Biochemist: The target is a DUF1858 domain-containing protein from Bacillota.

Target sequence: MDINNLTKLAELFKQYPFLKDELVKYSDKFAALNNPLAKAVVSQVNLEQVSQTSGLDVNTLIAKIKEIIAAHQA

Starting minibinder: SYLSQEEIIRKIKKIMKFIKRRLKEAKKASKEERRRELRKLMRDVKEMFKEIKKKVDEEQREEVDEFWEFVRPLLRYEMKKVLKSD

Computed backbone of the complex, before any changes:
């Protein structure tokens, strides 16, 4: 899929089920994704919003997501 | 007594929808009214999370607090965008 700053987390997690756990491993800033309440927001937020809330640069975040996906496809 | 996890999730989903609606409404207001509406929105959302925290056990309060720390910067970011729009 085409991954950019407007891509929603729910779309990514649907297409790449392994991505949530890998992001949590990558940074403790994603520990909230293991919070049971995260279901309330995952369908509503895009990568730009995740960048703003986590403090991670959006381009760094996108690059890491693509790296994780490539590693799982290889 | 305490809210179930599913009830908490439903309440938070309603808060997220409420935020979206209020941001749209604030965008239509004059720029001076936007500031007042957005300050009120921040207070309203904080109160909504406080209300949930009153109805949950200690472990779930920690989960709600962790989640609020995610929502708060998101709301600030969205409010900043509304203030800068024409």
């Amino acid at each position: 899929m085409d991954i950019n700053n407007l891509t929603k987390l729910a779309e990514l997690f649907k297409q790449y089920p392994f991505l949530k756990d890998e992001l949590v491993k990558y940074s403790d800033k994603f520990a909230a994704l293991n919070n049971p309440l995260a279901k309330a927001v995952v369908s509503q937020v895009n990568l730009e919003q995740v960048s703003q809330t986590s403090g991670l640069d959006v381009n760094t975040l996108i690059a890491k997501i693509k790296e994780i996906i490539a590693a799982h496809q290889a | 007594s305490y809210l179930s996890q599913e009830e908490i999730i439903r309440k938070i989903k309603k808060i997220m929808k409420f935020i979206k609606r209020r941001l749209k409404e604030a965008k239509k207001a004059s720029k001076e009214e936007r500031r007042r509406e957005l300050r009120k929105l921040m207070r309203d959302v904080k109160e909504m999370f406080k209300e949930i925290k009153k109805k949950v056990d200690e472990e779930q309060r920690e989960e709600v607090d962790e989640f609020w720390e995610f929502v708060r910067p998101l709301l600030r970011y969205e409010m900043k965008k509304v203030l800068k729009s024409d």

Structural biologist: All structures and binding outcomes here are computed predictions, with nothing measured.

Biochemist: The first round makes the binder substitution p.Tyr77Arg. What happens?

Structural biologist: The variant is a poorer predicted binder, so the starting sequence remains the working design. Tyr77, on the binder's third helix, rests against the target's Gln52. Arginine replaces its aromatic ring with a flexible, charged side chain that may fit less well, but the variant cannot be placed reliably on the target, so its contacts are unknown.

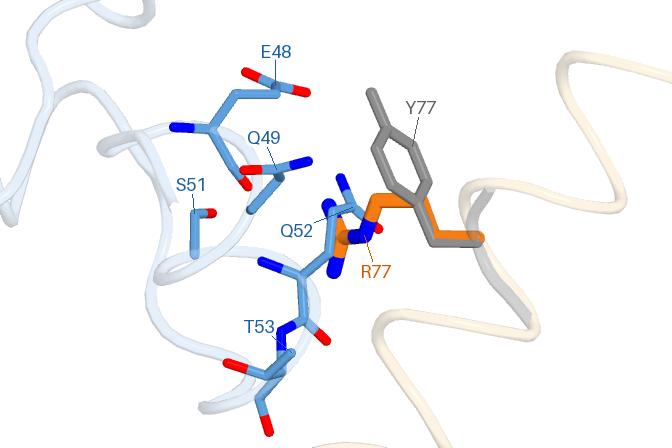
The p.Tyr77Arg variant is laid onto the earlier pose near target Glu48, Gln49, Gln52 and Thr53, with the old side chain gray, the new one orange and target residues blue. Each close-up shows one of several predicted models, with close polar atoms joined by dashes; only those that persist from model to model count as bonds in the text.

Biochemist: What about p.Lys20Asn/p.Pro73Ala/p.Tyr77Phe?

Structural biologist: Predicted binding is about the same, and none is kept. On the binder's first helix, Asn20 forms a hydrogen bond with target Gln44, which lysine only grazes. Ala73 meets target Thr53 as proline does, while Phe77 lies against target Glu48, Gln49 and Gln52. Set beside the arginine result, this suggests that an aromatic ring suits position 77.

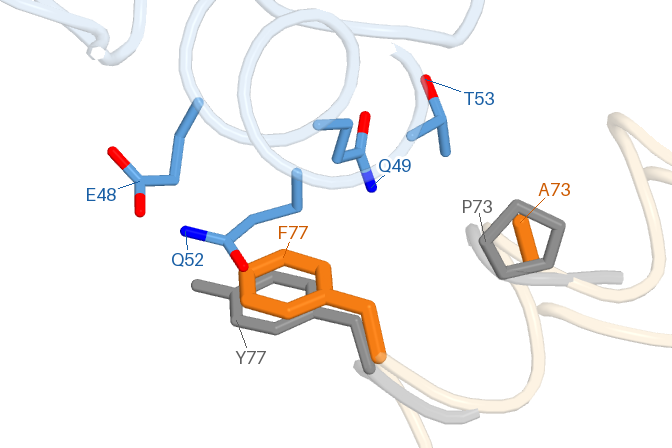
Substitutions p.Tyr77Phe/p.Pro73Ala are shown with target Glu48, Gln49, Gln52 and Thr53.

Biochemist: How does p.Gln5Glu fare?

Structural biologist: The modelled interaction is essentially unchanged, so Gln5 stays. It sits early in the first helix against target Pro36, which the similarly sized but negatively charged glutamate only brushes. That contact seems to contribute little.

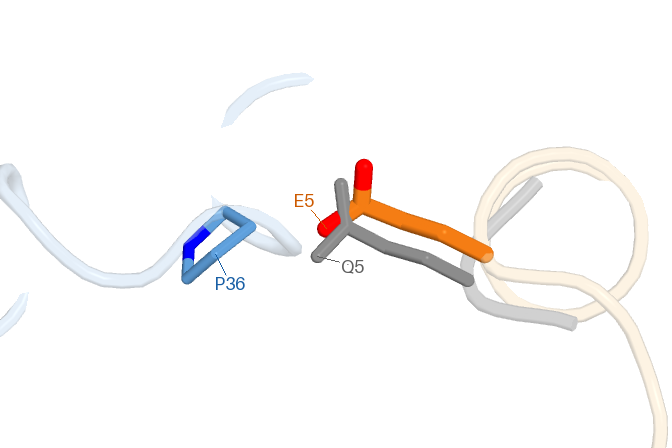
Substitution p.Gln5Glu appears beside target Pro36.

Biochemist: And p.Glu63Leu?

Structural biologist: The modelled interaction gets stronger, and Leu63 enters the working design. This third-helix position keeps its backbone hydrogen bond to target Asn35 and its contacts with Asn35 and Pro36, and now also reaches target Leu37. A hydrophobic side chain probably suits that proline and leucine surface better than a carboxylate, which is costly to shield from water.

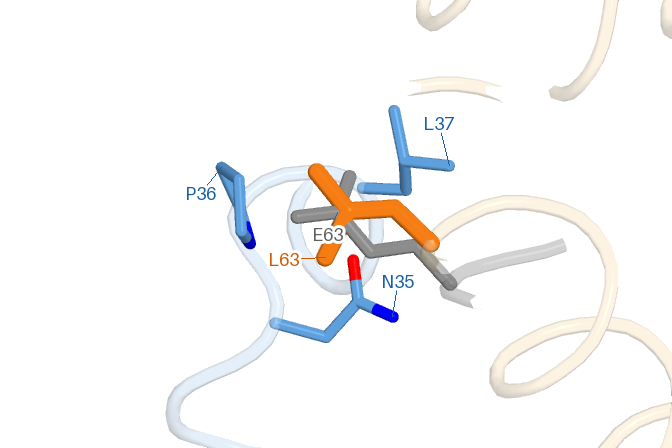
Substitution p.Glu63Leu is shown with target Asn35, Pro36 and Leu37.

Biochemist: What does p.Glu78Ala do?

Structural biologist: Predicted binding holds level, and the substitution is not adopted. Alanine gives up the hydrogen bond from third-helix Glu78 to target Gln49, while binder Phe70 picks up target Ala32. The new contact may compensate, or the hydrogen bond may be worth little because water can satisfy both partners.

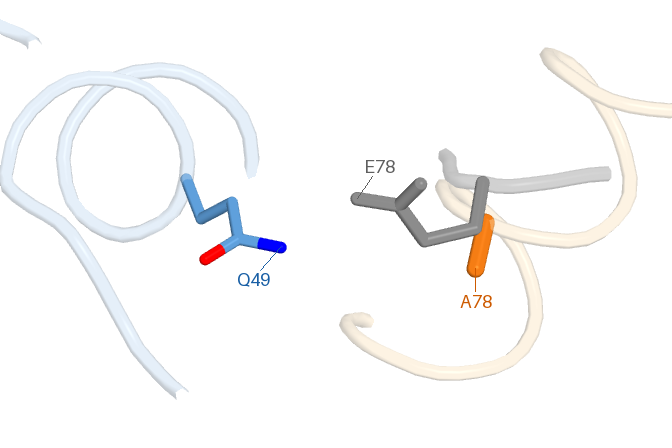
Substitution p.Glu78Ala appears near target Gln49.

Biochemist: The next round is p.Ile9Thr/p.Lys13Arg/p.Pro73Val. How does it compare?

Structural biologist: It is a poorer predicted binder and is set aside. In the first helix, Ile9 touches target Leu37, Lys39 and Ala40, whereas the smaller, more polar threonine loses Leu37. Arg13 keeps contact with target Ala40, and Val73 sits more snugly than proline against target Thr53. Elsewhere, binder Phe67 gains target Asn35, but Leu63 loses its backbone hydrogen bond to that residue, and binder Val64 parts from target Leu37. Thinner hydrophobic cover on Leu37 is a plausible cause, though no single substitution can be blamed.

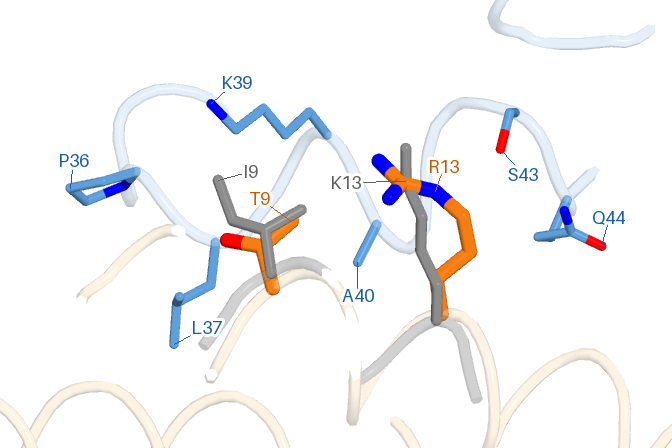
Substitutions p.Ile9Thr/p.Lys13Arg are shown with target Leu37, Lys39, Ala40 and Gln44.

Biochemist: What comes of p.Val64Tyr/p.Glu66Gln/p.Phe67Arg?

Structural biologist: The modelled interaction gets much weaker, so the working design stands. Along its third helix, Val64 touches target Leu37, Glu66 hydrogen-bonds to target Asn35, and Phe67 covers target Leu37, Ala38 and Val41. The variant has no trustworthy bound arrangement to inspect. Arginine's charge probably suits that nonpolar patch badly, but the bulky tyrosine or the loss of charge at position 66 could also matter.

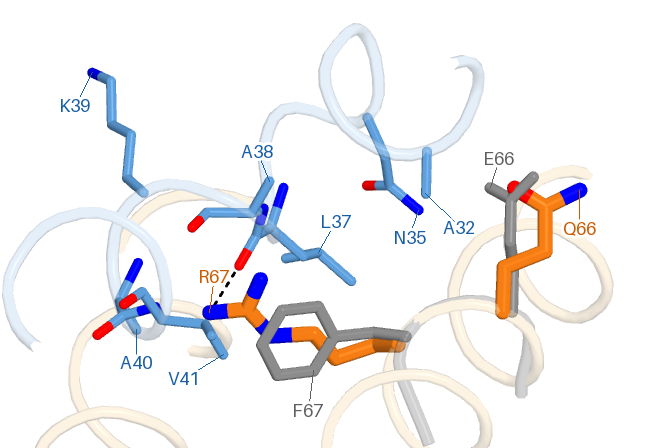
Substitutions p.Phe67Arg/p.Glu66Gln are shown with target Asn35, Leu37, Ala38 and Val41.

Biochemist: How about p.Phe70Thr?

Structural biologist: It is a comparable predicted binder and is not kept. Phe70, on the third helix, leans on target Val41, while the much smaller threonine just skims target Ala32. Binder Met16 also loses target Val41, and binder Glu66 its hydrogen bond to target Asn35. The contacts don't explain why these losses cost so little.

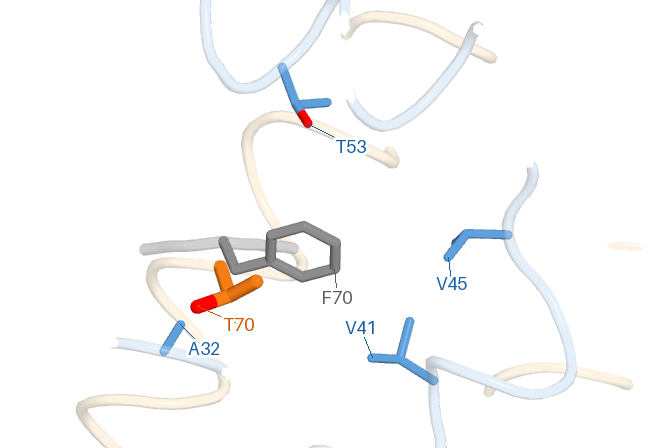
Substitution p.Phe70Thr appears among target Ala32, Val41, Val45 and Thr53.

Biochemist: And p.Phe67Met?

Structural biologist: That is a far better predicted binder, and it becomes the working design. Methionine retains the ring's contacts with target Leu37, Ala38 and Val41 and adds Asn35. Elsewhere, binder Lys20 gains a hydrogen bond to the backbone of target Gln44, binder Tyr77 gains one to target Glu48, and binder Glu66 reaches target Ala32, although Val64 slips off target Leu37. Methionine is hydrophobic but more flexible than phenylalanine, so it may follow this surface more closely and let both helices settle.

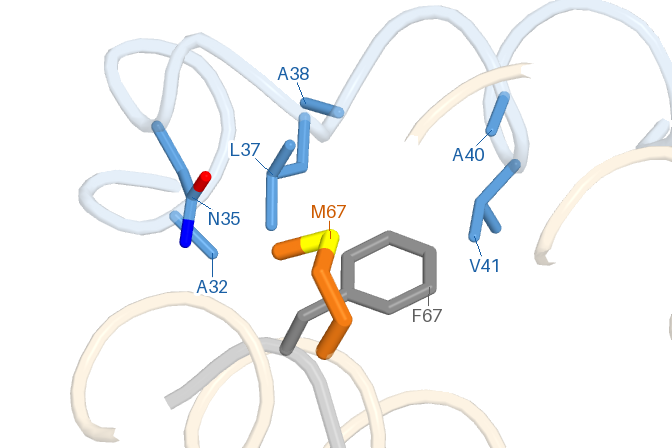
Substitution p.Phe67Met is shown with target Asn35, Leu37, Ala38 and Val41.

Biochemist: What happens with p.Arg22Lys/p.Leu74Met/p.Glu78Ala?

Structural biologist: The modelled interaction gets stronger, and all three are carried forward. On the third helix, Leu74 touches target Gln49 and Thr53, whereas Met74 touches Gln49 and the hydrophobic Val50. Ala78 drops the hydrogen bond to target Gln49, and first-helix position 22 has no lasting target contact either way. Binder Lys17 now meets target Gln44, and binder Phe70 adds target Ala32 and Leu33. Met74 is a reasonable suspect, since p.Glu78Ala alone is neutral in an earlier design, but this round doesn't isolate it.

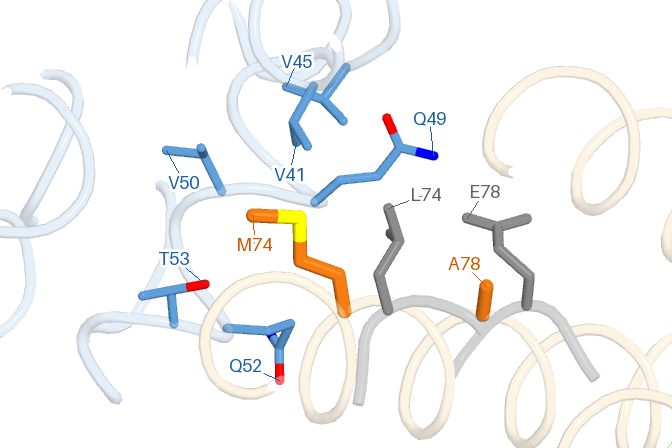
Substitutions p.Leu74Met/p.Glu78Ala are shown with target Gln49, Val50 and Thr53.

Biochemist: How does p.Gln5Glu behave in this background?

Structural biologist: Again predicted binding hardly moves, and glutamine stays. Its contact with target Pro36 gives way to glancing touches on Pro36 and Leu37, which supports the idea that this position tolerates a charge without profiting from it.

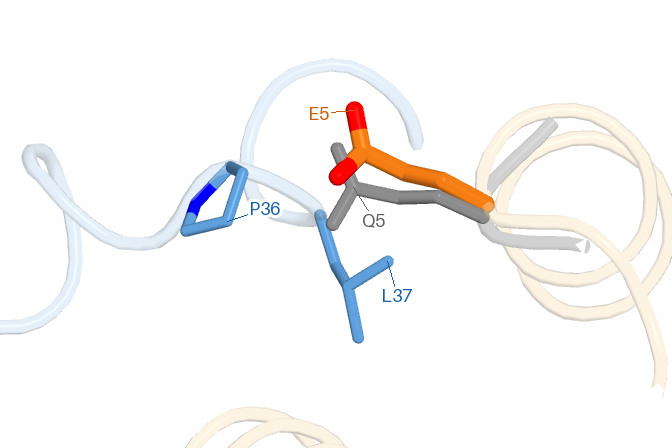
Substitution p.Gln5Glu appears beside target Pro36 and Leu37.

Biochemist: What about p.Lys13Glu?

Structural biologist: The modelled interaction is about as strong as before, so the working design keeps Lys13. Lysine lies against target Ala40 and Gln44, and glutamate against Ala40 only. Both partners are uncharged, which may be why reversing the charge matters so little.

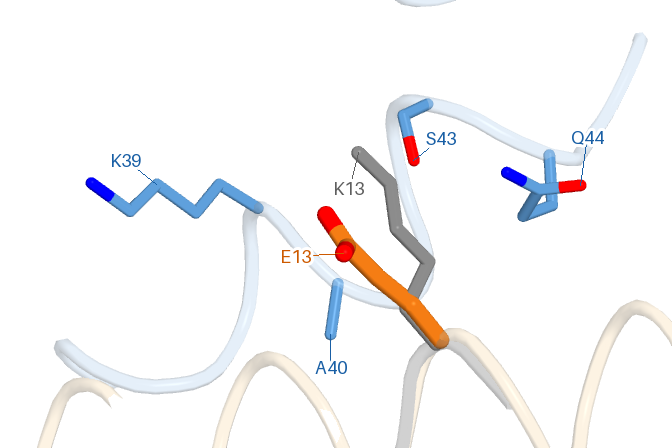
Substitution p.Lys13Glu is shown with target Lys39, Ala40, Ser43 and Gln44.

Biochemist: And the round with p.Met16Val/p.Lys20Tyr/p.Pro73Ser?

Structural biologist: It gives a far poorer predicted binder, which is dropped. In the first helix, the shorter Val16 keeps target Gln44 but loses Val41. Tyr20 rests on target Gln49, giving up lysine's hydrogen bonds to Gln44, and Ser73 scarcely reaches target Thr53. Binder Glu66 loses target Ala32, and binder Phe70 loses target Leu33 and a backbone hydrogen bond to Thr53. New contacts from binder Gln5 to target Leu37 and from binder Met74 to target Thr53 don't make up for this. Loosening both helices at once may be the problem, though the substitutions' shares cannot be separated.

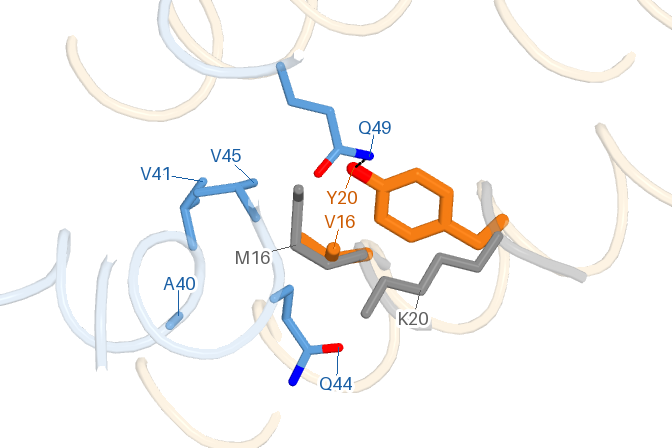
Substitutions p.Lys20Tyr/p.Met16Val are shown with target Val41, Gln44 and Gln49.

Biochemist: How does p.Lys13Glu/p.Lys20Asn/p.Arg39Asp turn out?

Structural biologist: Predicted binding is much the same, and none is retained. Glu13 again keeps only target Ala40, and Asn20 merely grazes target Gln44 and Gln49. Binder position 39, on the second helix, has no persistent target contact before or after. Lys20's hydrogen bonds to target Gln44 therefore look dispensable, and their loss alone is unlikely to explain the previous round.

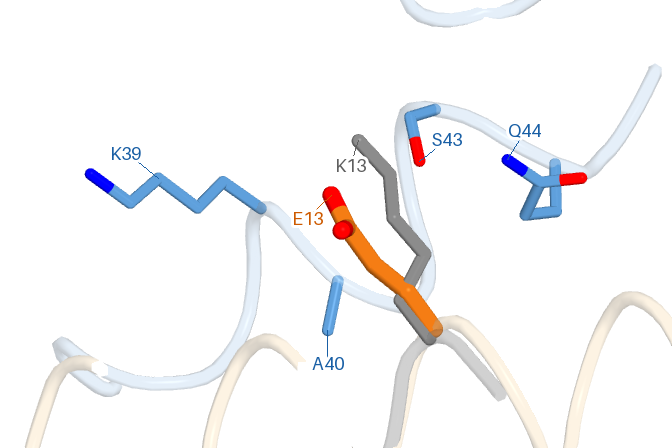
Substitution p.Lys13Glu appears near target Lys39, Ala40, Ser43 and Gln44.

Biochemist: What does p.Lys81Thr do?

Structural biologist: The modelled interaction gets weaker, so Lys81 stays. From late in the third helix it forms a salt bridge with target Glu48, which short, neutral threonine cannot replace. Binder Lys20 also loses its packing against target Gln44, binder Val71 its contact with target Val41, and binder Phe70 its backbone hydrogen bond to target Thr53. The charge pair may help hold the wider interface in place.

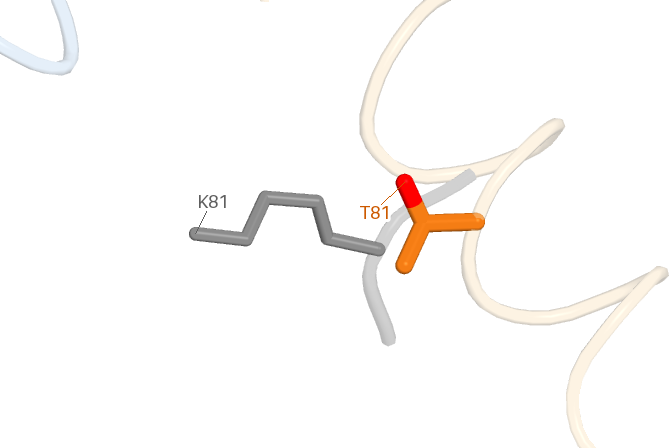
Substitution p.Lys81Thr is shown with the old binder laid onto the new pose and no target residue close enough to draw.

Biochemist: And p.Lys13Tyr?

Structural biologist: It is a similar predicted binder and is not taken up. Tyrosine keeps target Gln44 and loses Ala40, the reverse of glutamate, so neither contact seems essential on its own.

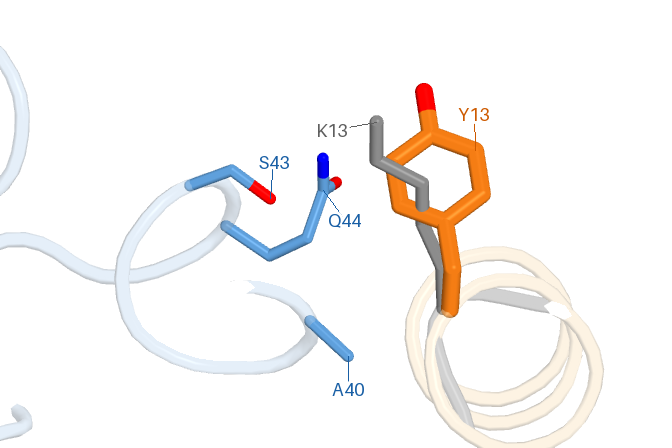
Substitution p.Lys13Tyr is shown with target Ala40, Ser43 and Gln44.

Biochemist: Which design comes out best overall?

Structural biologist: The one carrying p.Arg22Lys/p.Glu63Leu/p.Phe67Met/p.Leu74Met/p.Glu78Ala. It is a far better predicted binder than the start, with a confidently modelled interface.

Final sequence: SYLSQEEIIRKIKKIMKFIKRKLKEAKKASKEERRRELRKLMRDVKEMFKEIKKKVDEEQRELVDEMWEFVRPMLRYAMKKVLKSD

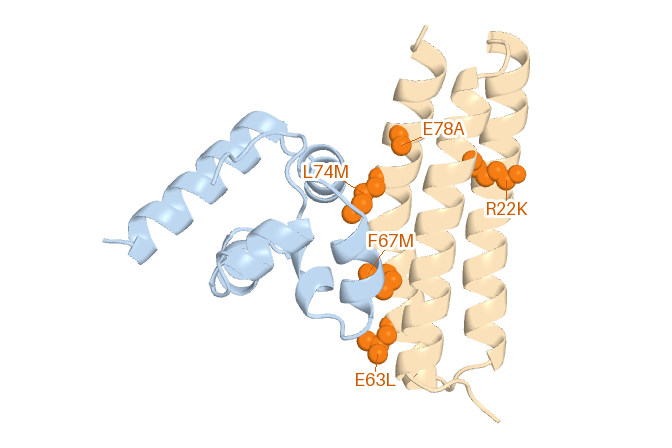
The final complex has the target in pale blue and the binder in pale orange, with side chains that differ from the start as orange spheres.

Biochemist: So what does this target want from a binder?

Structural biologist: The predictions favor two helices laying hydrophobic side chains over the target's Pro36, Leu37, Ala38, Ala40 and Val41. The binder's first helix supplies Ile8, Ile9, Ile12 and Met16. Its third carries the clearest preferences: leucine over glutamate at 63, and flexible methionine over phenylalanine at 67. Farther along, the predictions favor an aromatic ring at 77 beside target Gln52 and a positive Lys81 opposite target Glu48. Binder Met74 against target Val50 may help too, though it is seen only alongside other substitutions.

Binder positions 5, 13, 70 and 78 tolerate the single substitutions tried, and gaining or losing a hydrogen bond is a poor guide to predicted binding. The predictions argue against arginine at 77 and against removing the salt bridge at 81. Less certainly, since the evidence comes from combined substitutions, they discourage putting a charge at 67 or shrinking the hydrophobic side chains at 9 and 16.